How does an antibody grip a helical surface where large aromatic rings sit among polar and positively charged side chains? It has to cover the rings without stranding the charges. The target here is a helix-turn-helix domain-containing protein from Actinomycetes.

Target sequence: MSVTSSTVPFYQRHDEELLTLSDVAEILKTPENTLRWWRQVGKGPQFFKIGRRLVTTAGDVRQFTREQRLAARPLIPEPRRY

Starting antibody variable domains: VH: EVKLVESGGGLVKPGGSLKLSCAASGFTLKDYVMSWVRQTPEKRLEWVVSIADEDEPQYLDSVKGRFTVSRDNARNILYLQMTSLRSEDTAMYFCARLLLIRRFGVGYFDVWGAGTSVTVSS VL: DVLMTQTPLSLPVSLGDQASISCRSSQTSSLLIFFFEIDWFLQKPGQSPKLLIYKVSKRASGVPDRFSGSGSGTDFTLKISRVEAEDLGVYYCFQDSMLPMTFGGGTKLEIK

The two are predicted to dock like this:
Amino acid sequence: MSVTSSTVPFYQRHDEELLTLSDVAEILKTPENTLRWWRQVGKGPQFFKIGRRLVTTAGDVRQFTREQRLAARPLIPEPRRY
Amino acid sequence: EVKLVESGGGLVKPGGSLKLSCAASGFTLKDYVMSWVRQTPEKRLEWVVSIADEDEPQYLDSVKGRFTVSRDNARNILYLQMTSLRSEDTAMYFCARLLLIRRFGVGYFDVWGAGTSVTVSS
Amino acid sequence: DVLMTQTPLSLPVSLGDQASISCRSSQTSSLLIFFFEIDWFLQKPGQSPKLLIYKVSKRASGVPDRFSGSGSGTDFTLKISRVEAEDLGVYYCFQDSMLPMTFGGGTKLEIK
């Protein structure tokens, strides 16, 4: 167990809890370079800087995953006219 | 008019070095994500590196530590410094601009140069 | 790395035929739920690649409506409803959702 890992499961963490890039990489199982790439192109959780460090919130990560699930839904054909 | 012109390719021996240039006109380099993409003799396309603004560049693992991308914003030129060249680096090197549409990070490579050829041969 | 597998590698057709090119991405175990957005490029002989389709299904400016893209998840398709002589070349699918960005191996469209 690393010092950067919380014993509190992610779904129980407060929405305002600050997460580092390393924290998000562990949570989303996504390499840090991919997360940096998403930020560079305007994708992914919304990171902001505190000094030179990139951080986001647990709430922002949850919002991102929710948006990805909704966007991944298959297209449903339009019903025949009503 | 948006245009990208690559130069600096050539023949080098393995272990050698080469510096590629990409002159941009019609837009300001620092406002876009710029990339180098290469095409091997087998016609495979391979992303090499991307650089945005002041963020750390993102490199293909096989070139990390050997290639360095940089920009001269005053002259509007993108560079690729290549060192410790290997035969597998033989390719046509393209400079490409990623058009980023705000809001969702919708991006695609909308402008490509004609490429500059690099041959690494013993 | 996300592997983009295109089939077929070579597609001989007659003018006016319908053509269909498949692109499959490898699954990544590192994601909870992830929507791939892929692009399609055409590279004509002696030219650099040119964008045809972005975001799976959106045609780039100036691309005729006989080109259409579709798909979701890991399976994507480019269709040409009526092949014309200017459609010759190599088609590549592409993803930039995960690093490294990856291209498919290419599909050569050949007019019989």
């Amino acid at each position: 167990m690393s010092v950067t890992s919380s014993t509190v499961p992610f779904y129980q963490r407060h929405d305002e809890e600050l997460l580092t890039l390393s924290d998000v990489a562990e949570i989303l199982k996504t390499p840090e370079n991919t997360l940096r790439w998403w930020r560079q192109v305007g994708k992914g959780p919304q990171f902001f800087k505190i000094g030179r460090r990139l951080v986001t919130t647990a709430g922002d990560v949850r919002q991102f995953t929710r948006e990805q699930r909704l966007a991944a839904r298959p297209l449903i054909p339009e019903p025949r006219r009503y | 008019e948006v245009k990208l012109v690559e130069s600096g390719g050539g023949l080098v021996k393995p272990g050698g070095s080469l510096k590629l240039s990409c002159a941009a006109s019609g837009f300001t380099l620092k406002d876009y994500v710029m990339s180098w993409v290469r095409q091997t003799p087998e016609k495979r396309l391979e992303w090499v590196v991307s650089i945005a603004d002041e963020d750390e560049p993102q490199y293909l693992d096989s070139v990390k530590g050997r290639f360095t991308v940089s920009r001269d914003n005053a002259r509007n030129i993108l560079y690729l410094q290549m060192t410790s060249l290997r035969s597998e680096d033989t390719a046509m090197y393209f400079c490409a601009r990623l058009l980023l549409i705000r809001r969702f990070g919708v991006g695609y490579f909308d402008v490509w140069g004609a490429g500059t050829s690099v041959t690494v041969s013993s | 790395d996300v592997l983009m597998t295109q089939t077929p590698l070579s597609l001989p057709v007659s003018l006016g035929d319908q053509a269909s090119i498949s692109c499959r991405s490898s699954q990544t175990s590192s994601l909870l739920i992830f929507f791939f957005e892929i692009d399609w490029f055409l590279q004509k002989p002696g030219q650099s690649p040119k964008l045809l389709i972005y975001k799976v299904s959106k045609r780039a400016s100036g691309v005729p409506d006989r080109f259409s893209g579709s798909g979701s998840g890991t399976d994507f398709t480019l269709k040409i409803s009526r092949v014309e002589a200017e459609d010759l070349g190599v088609y590549y699918c592409f993803q930039d959702s995960m690093l490294p960005m990856t291209f498919g191996g290419g599909t050569k469209l050949e007019i019989k």

All structures and outcomes here reflect how a computational model sees the interface, and none comes from an experiment. Residues are numbered sequentially along each chain, not by an antibody scheme. Each variant is compared with the parent, the best design up to that point.

At the start, heavy-chain V33 and L98 and light-chain L99 and M101 help surround target W37, while CDR-H2 reaches target R39 and Q40.

Problem: What happens with heavy-chain F104A in CDR-H3 and light-chain F35W in CDR-L1?

Solution: The pair is predicted to be neutral, so the parent stays. Heavy-chain F104 only grazes target K43, leaving alanine little to lose. The larger light-chain W35 trades faint contacts around target Q68 for packing on P74.

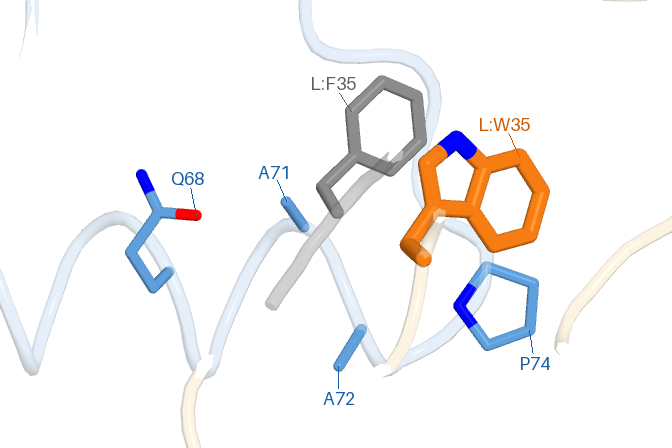
Light-chain F35W with target Q68, A71, A72 and P74; close-ups show old side chains gray, new ones orange and target residues blue. These views use one predicted model apiece and draw its polar contacts as dashes; the text follows the consensus of the predictions, so the two can differ.

Problem: How does heavy-chain V33I in CDR-H1 fare with light-chain S30P in CDR-L1?

Solution: Predicted binding is stronger, and this becomes the parent. Isoleucine keeps valine's contact with target W37, and its extra carbon may fill the space better. Proline makes no lasting contact but could stiffen its loop, where light-chain F35 now packs against target K43. Either substitution could be responsible.

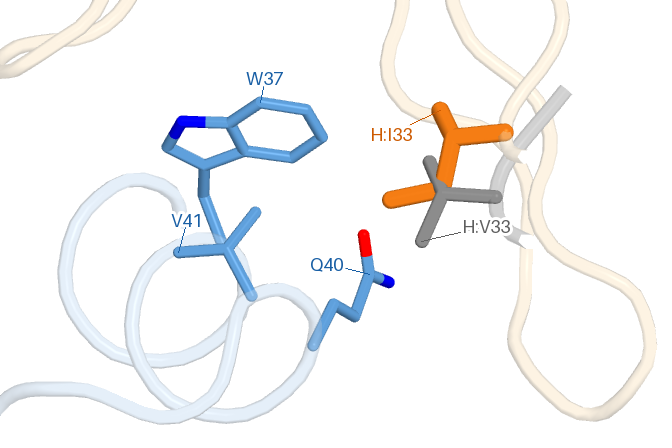
Heavy-chain V33I with target W37, Q40 and V41.

Problem: What comes of heavy-chain S50Q in CDR-H2 with light-chain F35L?

Solution: The calculation disfavors them, and both are dropped. Glutamine packs on target W37 and hydrogen-bonds to Q40, but the smaller leucine loses target Q68, and light-chain L32 leaves target F64. New hydrogen bonds evidently do not guarantee a gain.

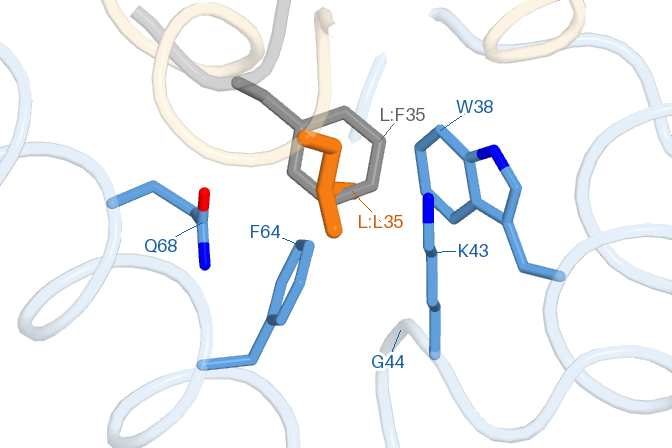
Light-chain F35L with target W38, K43, G44, F64 and Q68.

Problem: What is the effect of light-chain S97V/L99R, both in CDR-L3?

Solution: Predicted affinity is far lower, so the parent stands. Both positions keep their contacts, including backbone hydrogen bonds to target W38 and T34, but the pose shifts and light-chain L32 loses target F64. A charge may be costly where leucine lay against target W37.

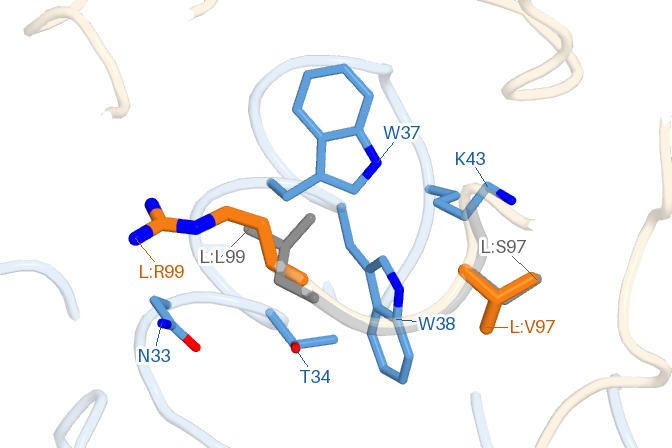
Light-chain S97V/L99R with target N33, T34, W37, W38 and K43.

Problem: What if heavy-chain R102G in CDR-H3 accompanies light-chain L99G?

Solution: This is predicted to diminish binding greatly and is discarded. No reliable pose emerges, so the new contacts cannot be read. The glycines remove an arginine that hydrogen-bonded to the target Q40 backbone and a leucine that covered target N33, T34 and W37. They may also loosen both loops.

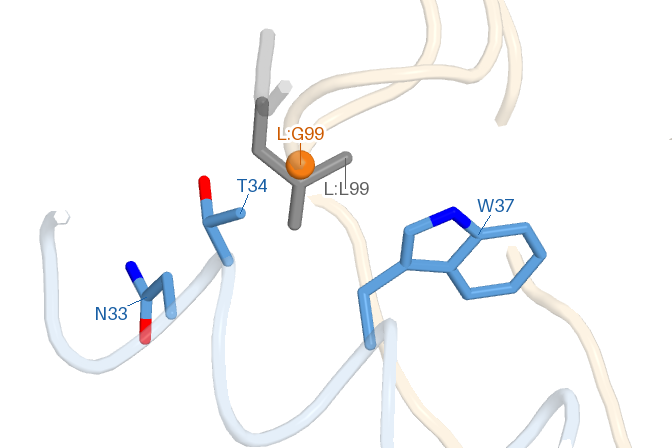
Light-chain L99G with target N33, T34 and W37.

Problem: How does heavy-chain R102K perform with light-chain F35E?

Solution: Predicted binding is weaker, and neither is kept. Lysine retains the charge but loses arginine's hydrogen bond to target Q40. Glutamate abandons the ring's contacts with target W38, K43, F64 and Q68, and the pose moves. A carboxylate probably suits this largely aromatic patch poorly.

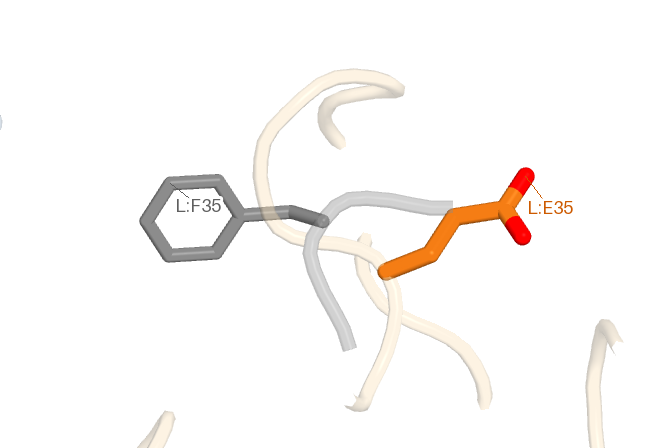
Light-chain F35E, with the parent overlaid on the new pose and no target residue near enough to draw.

Problem: What do heavy-chain I33L/D55S, in CDR-H1 and CDR-H2, do?

Solution: They are predicted to be deleterious and are set aside. Leucine still meets target W37, though its different branching may fit less snugly. The shorter serine only brushes target Q40, which aspartate packed against.

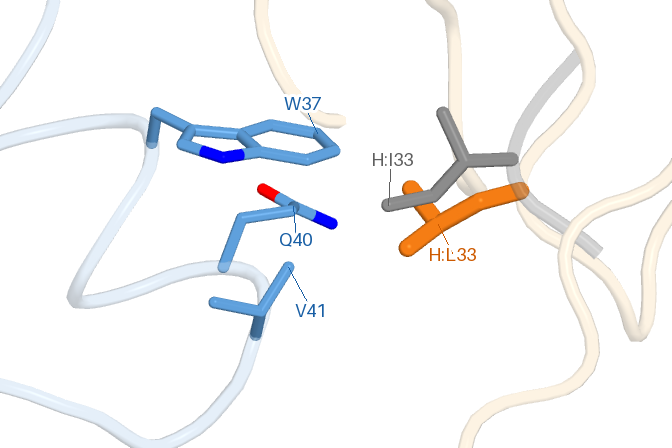
Heavy-chain I33L with target W37, Q40 and V41.

Problem: How about heavy-chain D55Q with light-chain L99Y?

Solution: The calculation strongly disfavors this variant, leaving the parent in place. Glutamine maintains contact with target Q40. However, both light-chain Y99 and heavy-chain I33 lose target W37, and light-chain L32 loses target W38 and F64. The rigid ring may be too bulky here.

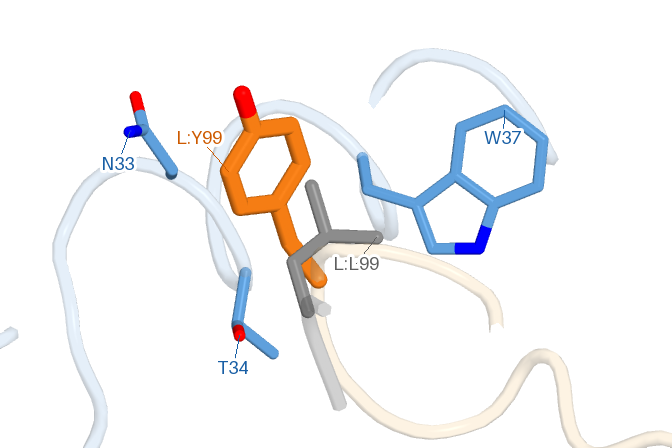
Light-chain L99Y with target N33, T34 and W37.

Problem: What follows from heavy-chain Q58F, at the edge of CDR-H2, with light-chain L99M?

Solution: The pair is predicted to boost binding and becomes the parent. Phenylalanine packs on target R36, W37 and Q40, which glutamine merely skimmed, while flexible, nonpolar methionine preserves leucine's contacts. Heavy-chain A52 and D53 engage target Q40 as heavy-chain D55 lets go, and heavy-chain E54 forms a salt bridge with target K49. The ring is a plausible cause, but is not tested alone.

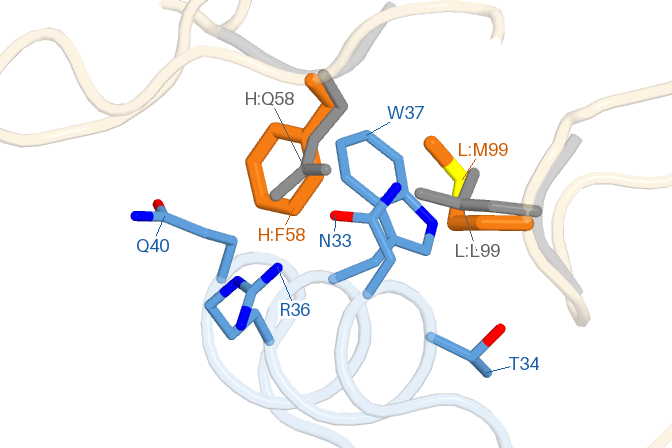
Heavy-chain Q58F and light-chain L99M with target N33, T34, R36, W37 and Q40.

Problem: What about light-chain F35M/M101R, in CDR-L1 and CDR-L3?

Solution: Predicted affinity is about the same, and the parent remains. Methionine holds target W38 and K43 but releases F64 and Q68. Arginine still packs on target W37, perhaps through its hydrocarbon stem, so a charge can be tolerated near this ring.

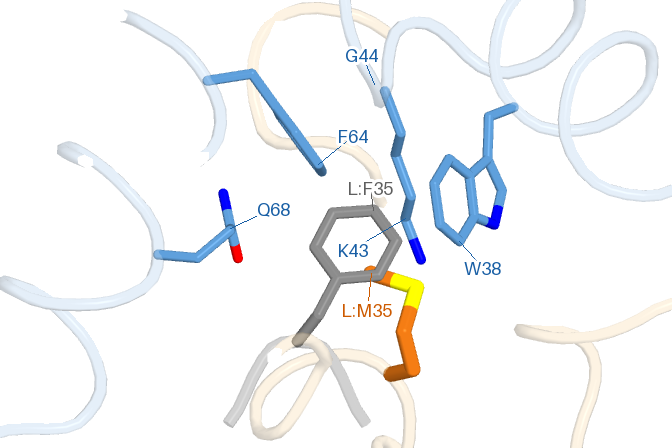
Light-chain F35M with target W38, K43, G44, F64 and Q68.

Problem: How do heavy-chain G107H/F109Y in CDR-H3 compare?

Solution: The calculation favors them, and both are carried forward. Histidine reaches target V41, where glycine had no side chain to offer. Tyrosine, like phenylalanine, makes no lasting target contact, so any contribution is probably indirect. Light-chain D96 gains a hydrogen bond to target W37, while heavy-chain R102 stops packing on target G42.

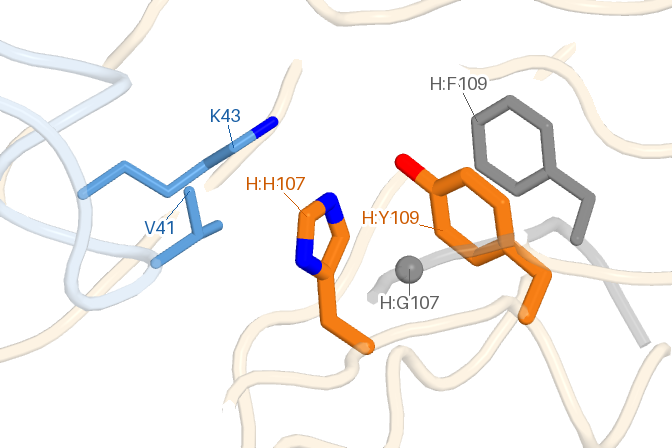
Heavy-chain G107H/F109Y with target V41 and K43.

Problem: What results from light-chain F35M/I38V in CDR-L1?

Solution: They are predicted to be neutral and are not adopted. Methionine keeps target W38 and exchanges K43 and Q68 for F64, while light-chain L31 also reaches target W38. Light-chain position 38 has no persistent contact with either side chain.

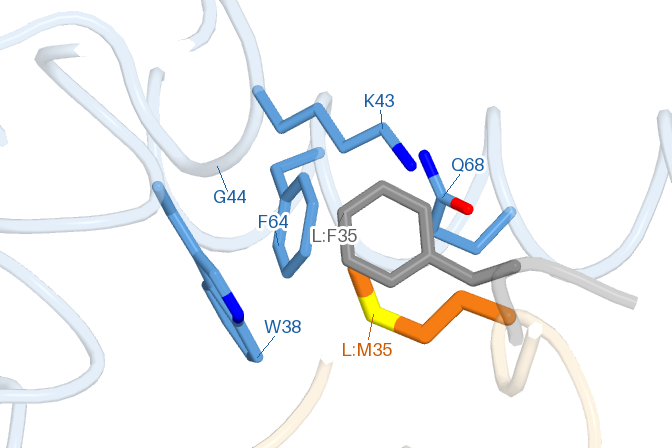
Light-chain F35M with target W38, K43, G44, F64 and Q68.

Problem: What happens with heavy-chain I33R and light-chain M99R?

Solution: Predicted binding is much weaker, so the parent is retained. The pose shifts, and heavy-chain R33 leaves target W37 to hydrogen-bond with the backbone of R39 and Q40. Light-chain R99 loses target N33 and T34, and heavy-chain E56 loses its salt bridge to target R36. Added positive charge probably suits this already basic helix badly.

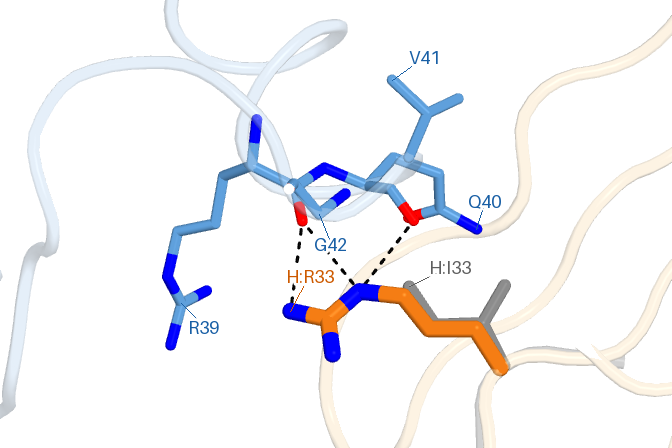
Heavy-chain I33R with target R39, Q40, V41 and G42, the parent overlaid on the new pose.

Problem: How does heavy-chain E54D in CDR-H2 do alongside light-chain F35M?

Solution: Predicted affinity is essentially unchanged, as is the choice of parent. The shorter acid gives up the salt bridge to target K49 and hydrogen-bonds to Q40, suggesting that bridge is dispensable. Methionine covers the same target residues as phenylalanine, plus F64.

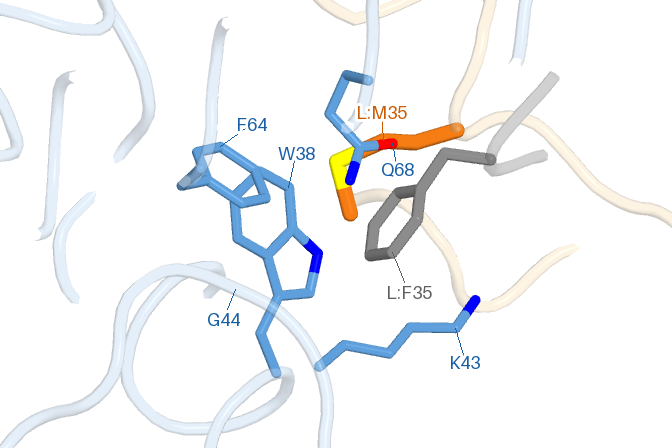
Light-chain F35M with target W38, K43, G44, F64 and Q68.

Problem: What is the effect of light-chain F34L/F35M, neighbors in CDR-L1?

Solution: The calculation shows no preference, so the parent stays. Leucine keeps target A72 and adds R69, while methionine covers target W38, F64 and Q68. Nonpolar bulk seems sufficient without the rings.

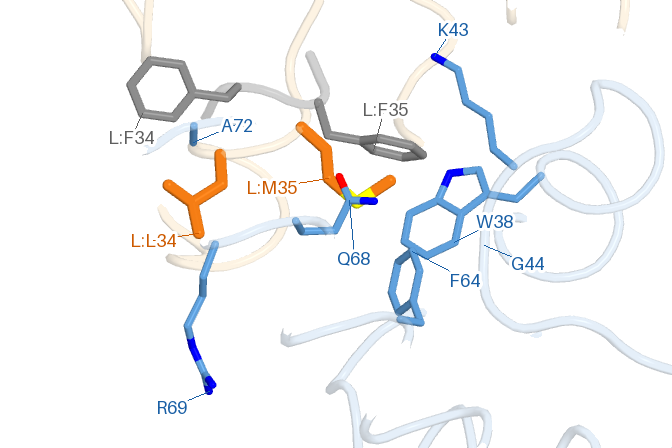
Light-chain F34L/F35M with target W38, K43, G44, F64, Q68, R69 and A72.

Problem: What comes of heavy-chain F58V/L98F, in CDR-H2 and CDR-H3?

Solution: They are predicted to diminish binding and are rejected. Heavy-chain F98 still packs on target W37, but the small valine reaches only target N33, giving up R36, W37 and Q40. Heavy-chain I33, A52 and D53 also lose target Q40. This is consistent with a useful ring at position 58, though crowding at 98 could contribute.

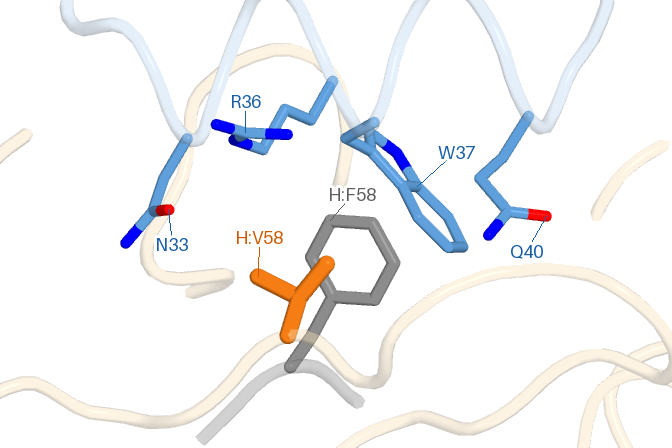
Heavy-chain F58V with target N33, R36, W37 and Q40.

Problem: How do light-chain F34M/F35W fare?

Solution: Predicted binding holds level, and the parent is kept. Methionine stays on target A72, while tryptophan leaves target W38, K43 and Q68 for A71 and A72. This edge of the interface apparently accepts several packing arrangements.

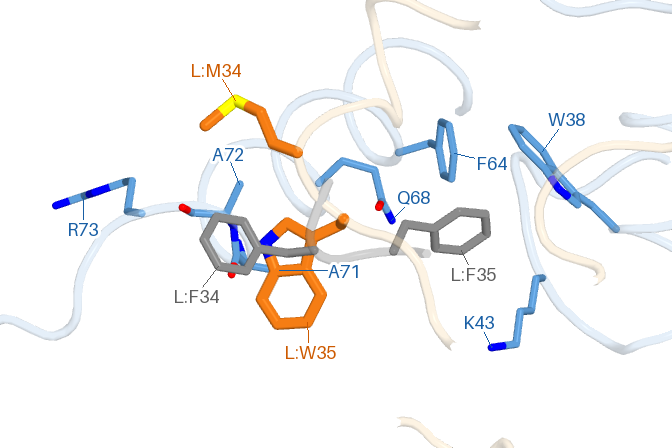
Light-chain F34M/F35W with target W38, K43, F64, Q68, A71, A72 and R73.

Problem: What if heavy-chain L100F in CDR-H3 joins light-chain P30V?

Solution: The pair is predicted to be neutral and is not kept. Phenylalanine extends leucine's packing from target V41 to G42, but heavy-chain R102 loses its hydrogen bond to the target Q40 backbone, possibly offsetting that. Light-chain V30, like proline, makes no lasting contact.

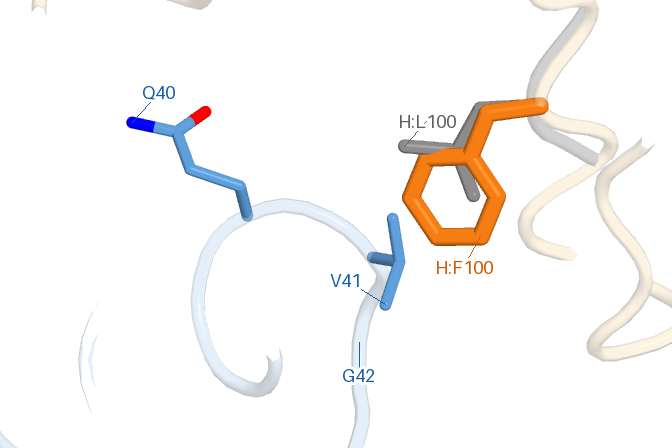
Heavy-chain L100F with target Q40, V41 and G42.

The best design overall carries heavy-chain V33I/Q58F/G107H/F109Y and light-chain S30P/L99M. Its interface is modelled with confidence, and its predicted binding is far stronger than at the start.

Final sequences: VH: EVKLVESGGGLVKPGGSLKLSCAASGFTLKDYIMSWVRQTPEKRLEWVVSIADEDEPFYLDSVKGRFTVSRDNARNILYLQMTSLRSEDTAMYFCARLLLIRRFGVHYYDVWGAGTSVTVSS VL: DVLMTQTPLSLPVSLGDQASISCRSSQTSPLLIFFFEIDWFLQKPGQSPKLLIYKVSKRASGVPDRFSGSGSGTDFTLKISRVEAEDLGVYYCFQDSMMPMTFGGGTKLEIK

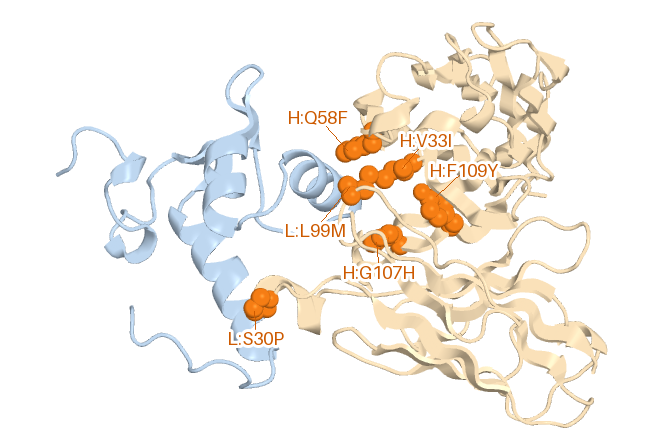
The final complex, with the target pale blue, the antibody pale orange and side chains that differ from the start as orange spheres.

What does this target want? Since the substitutions came in pairs, single-position preferences are inferences. The predictions favor a close nonpolar shell around target W37: isoleucine at heavy-chain 33, phenylalanine at heavy-chain 58, leucine at heavy-chain 98 and methionine at light-chain 99. Around it, the favored design covers target V41 with heavy-chain L100 and H107, bonds heavy-chain R102 to the target Q40 backbone and pairs heavy-chain E56 with target R36. Light-chain D96, S97 and M99 make backbone hydrogen bonds to target W37, W38 and T34.

Light-chain 34 and 35 are more forgiving, with phenylalanine, methionine or, at 35, tryptophan faring alike. The predictions argue against arginine, glycine or tyrosine at light-chain 99, arginine at heavy-chain 33, a small side chain at heavy-chain 58, glutamate at light-chain 35, and giving up heavy-chain R102.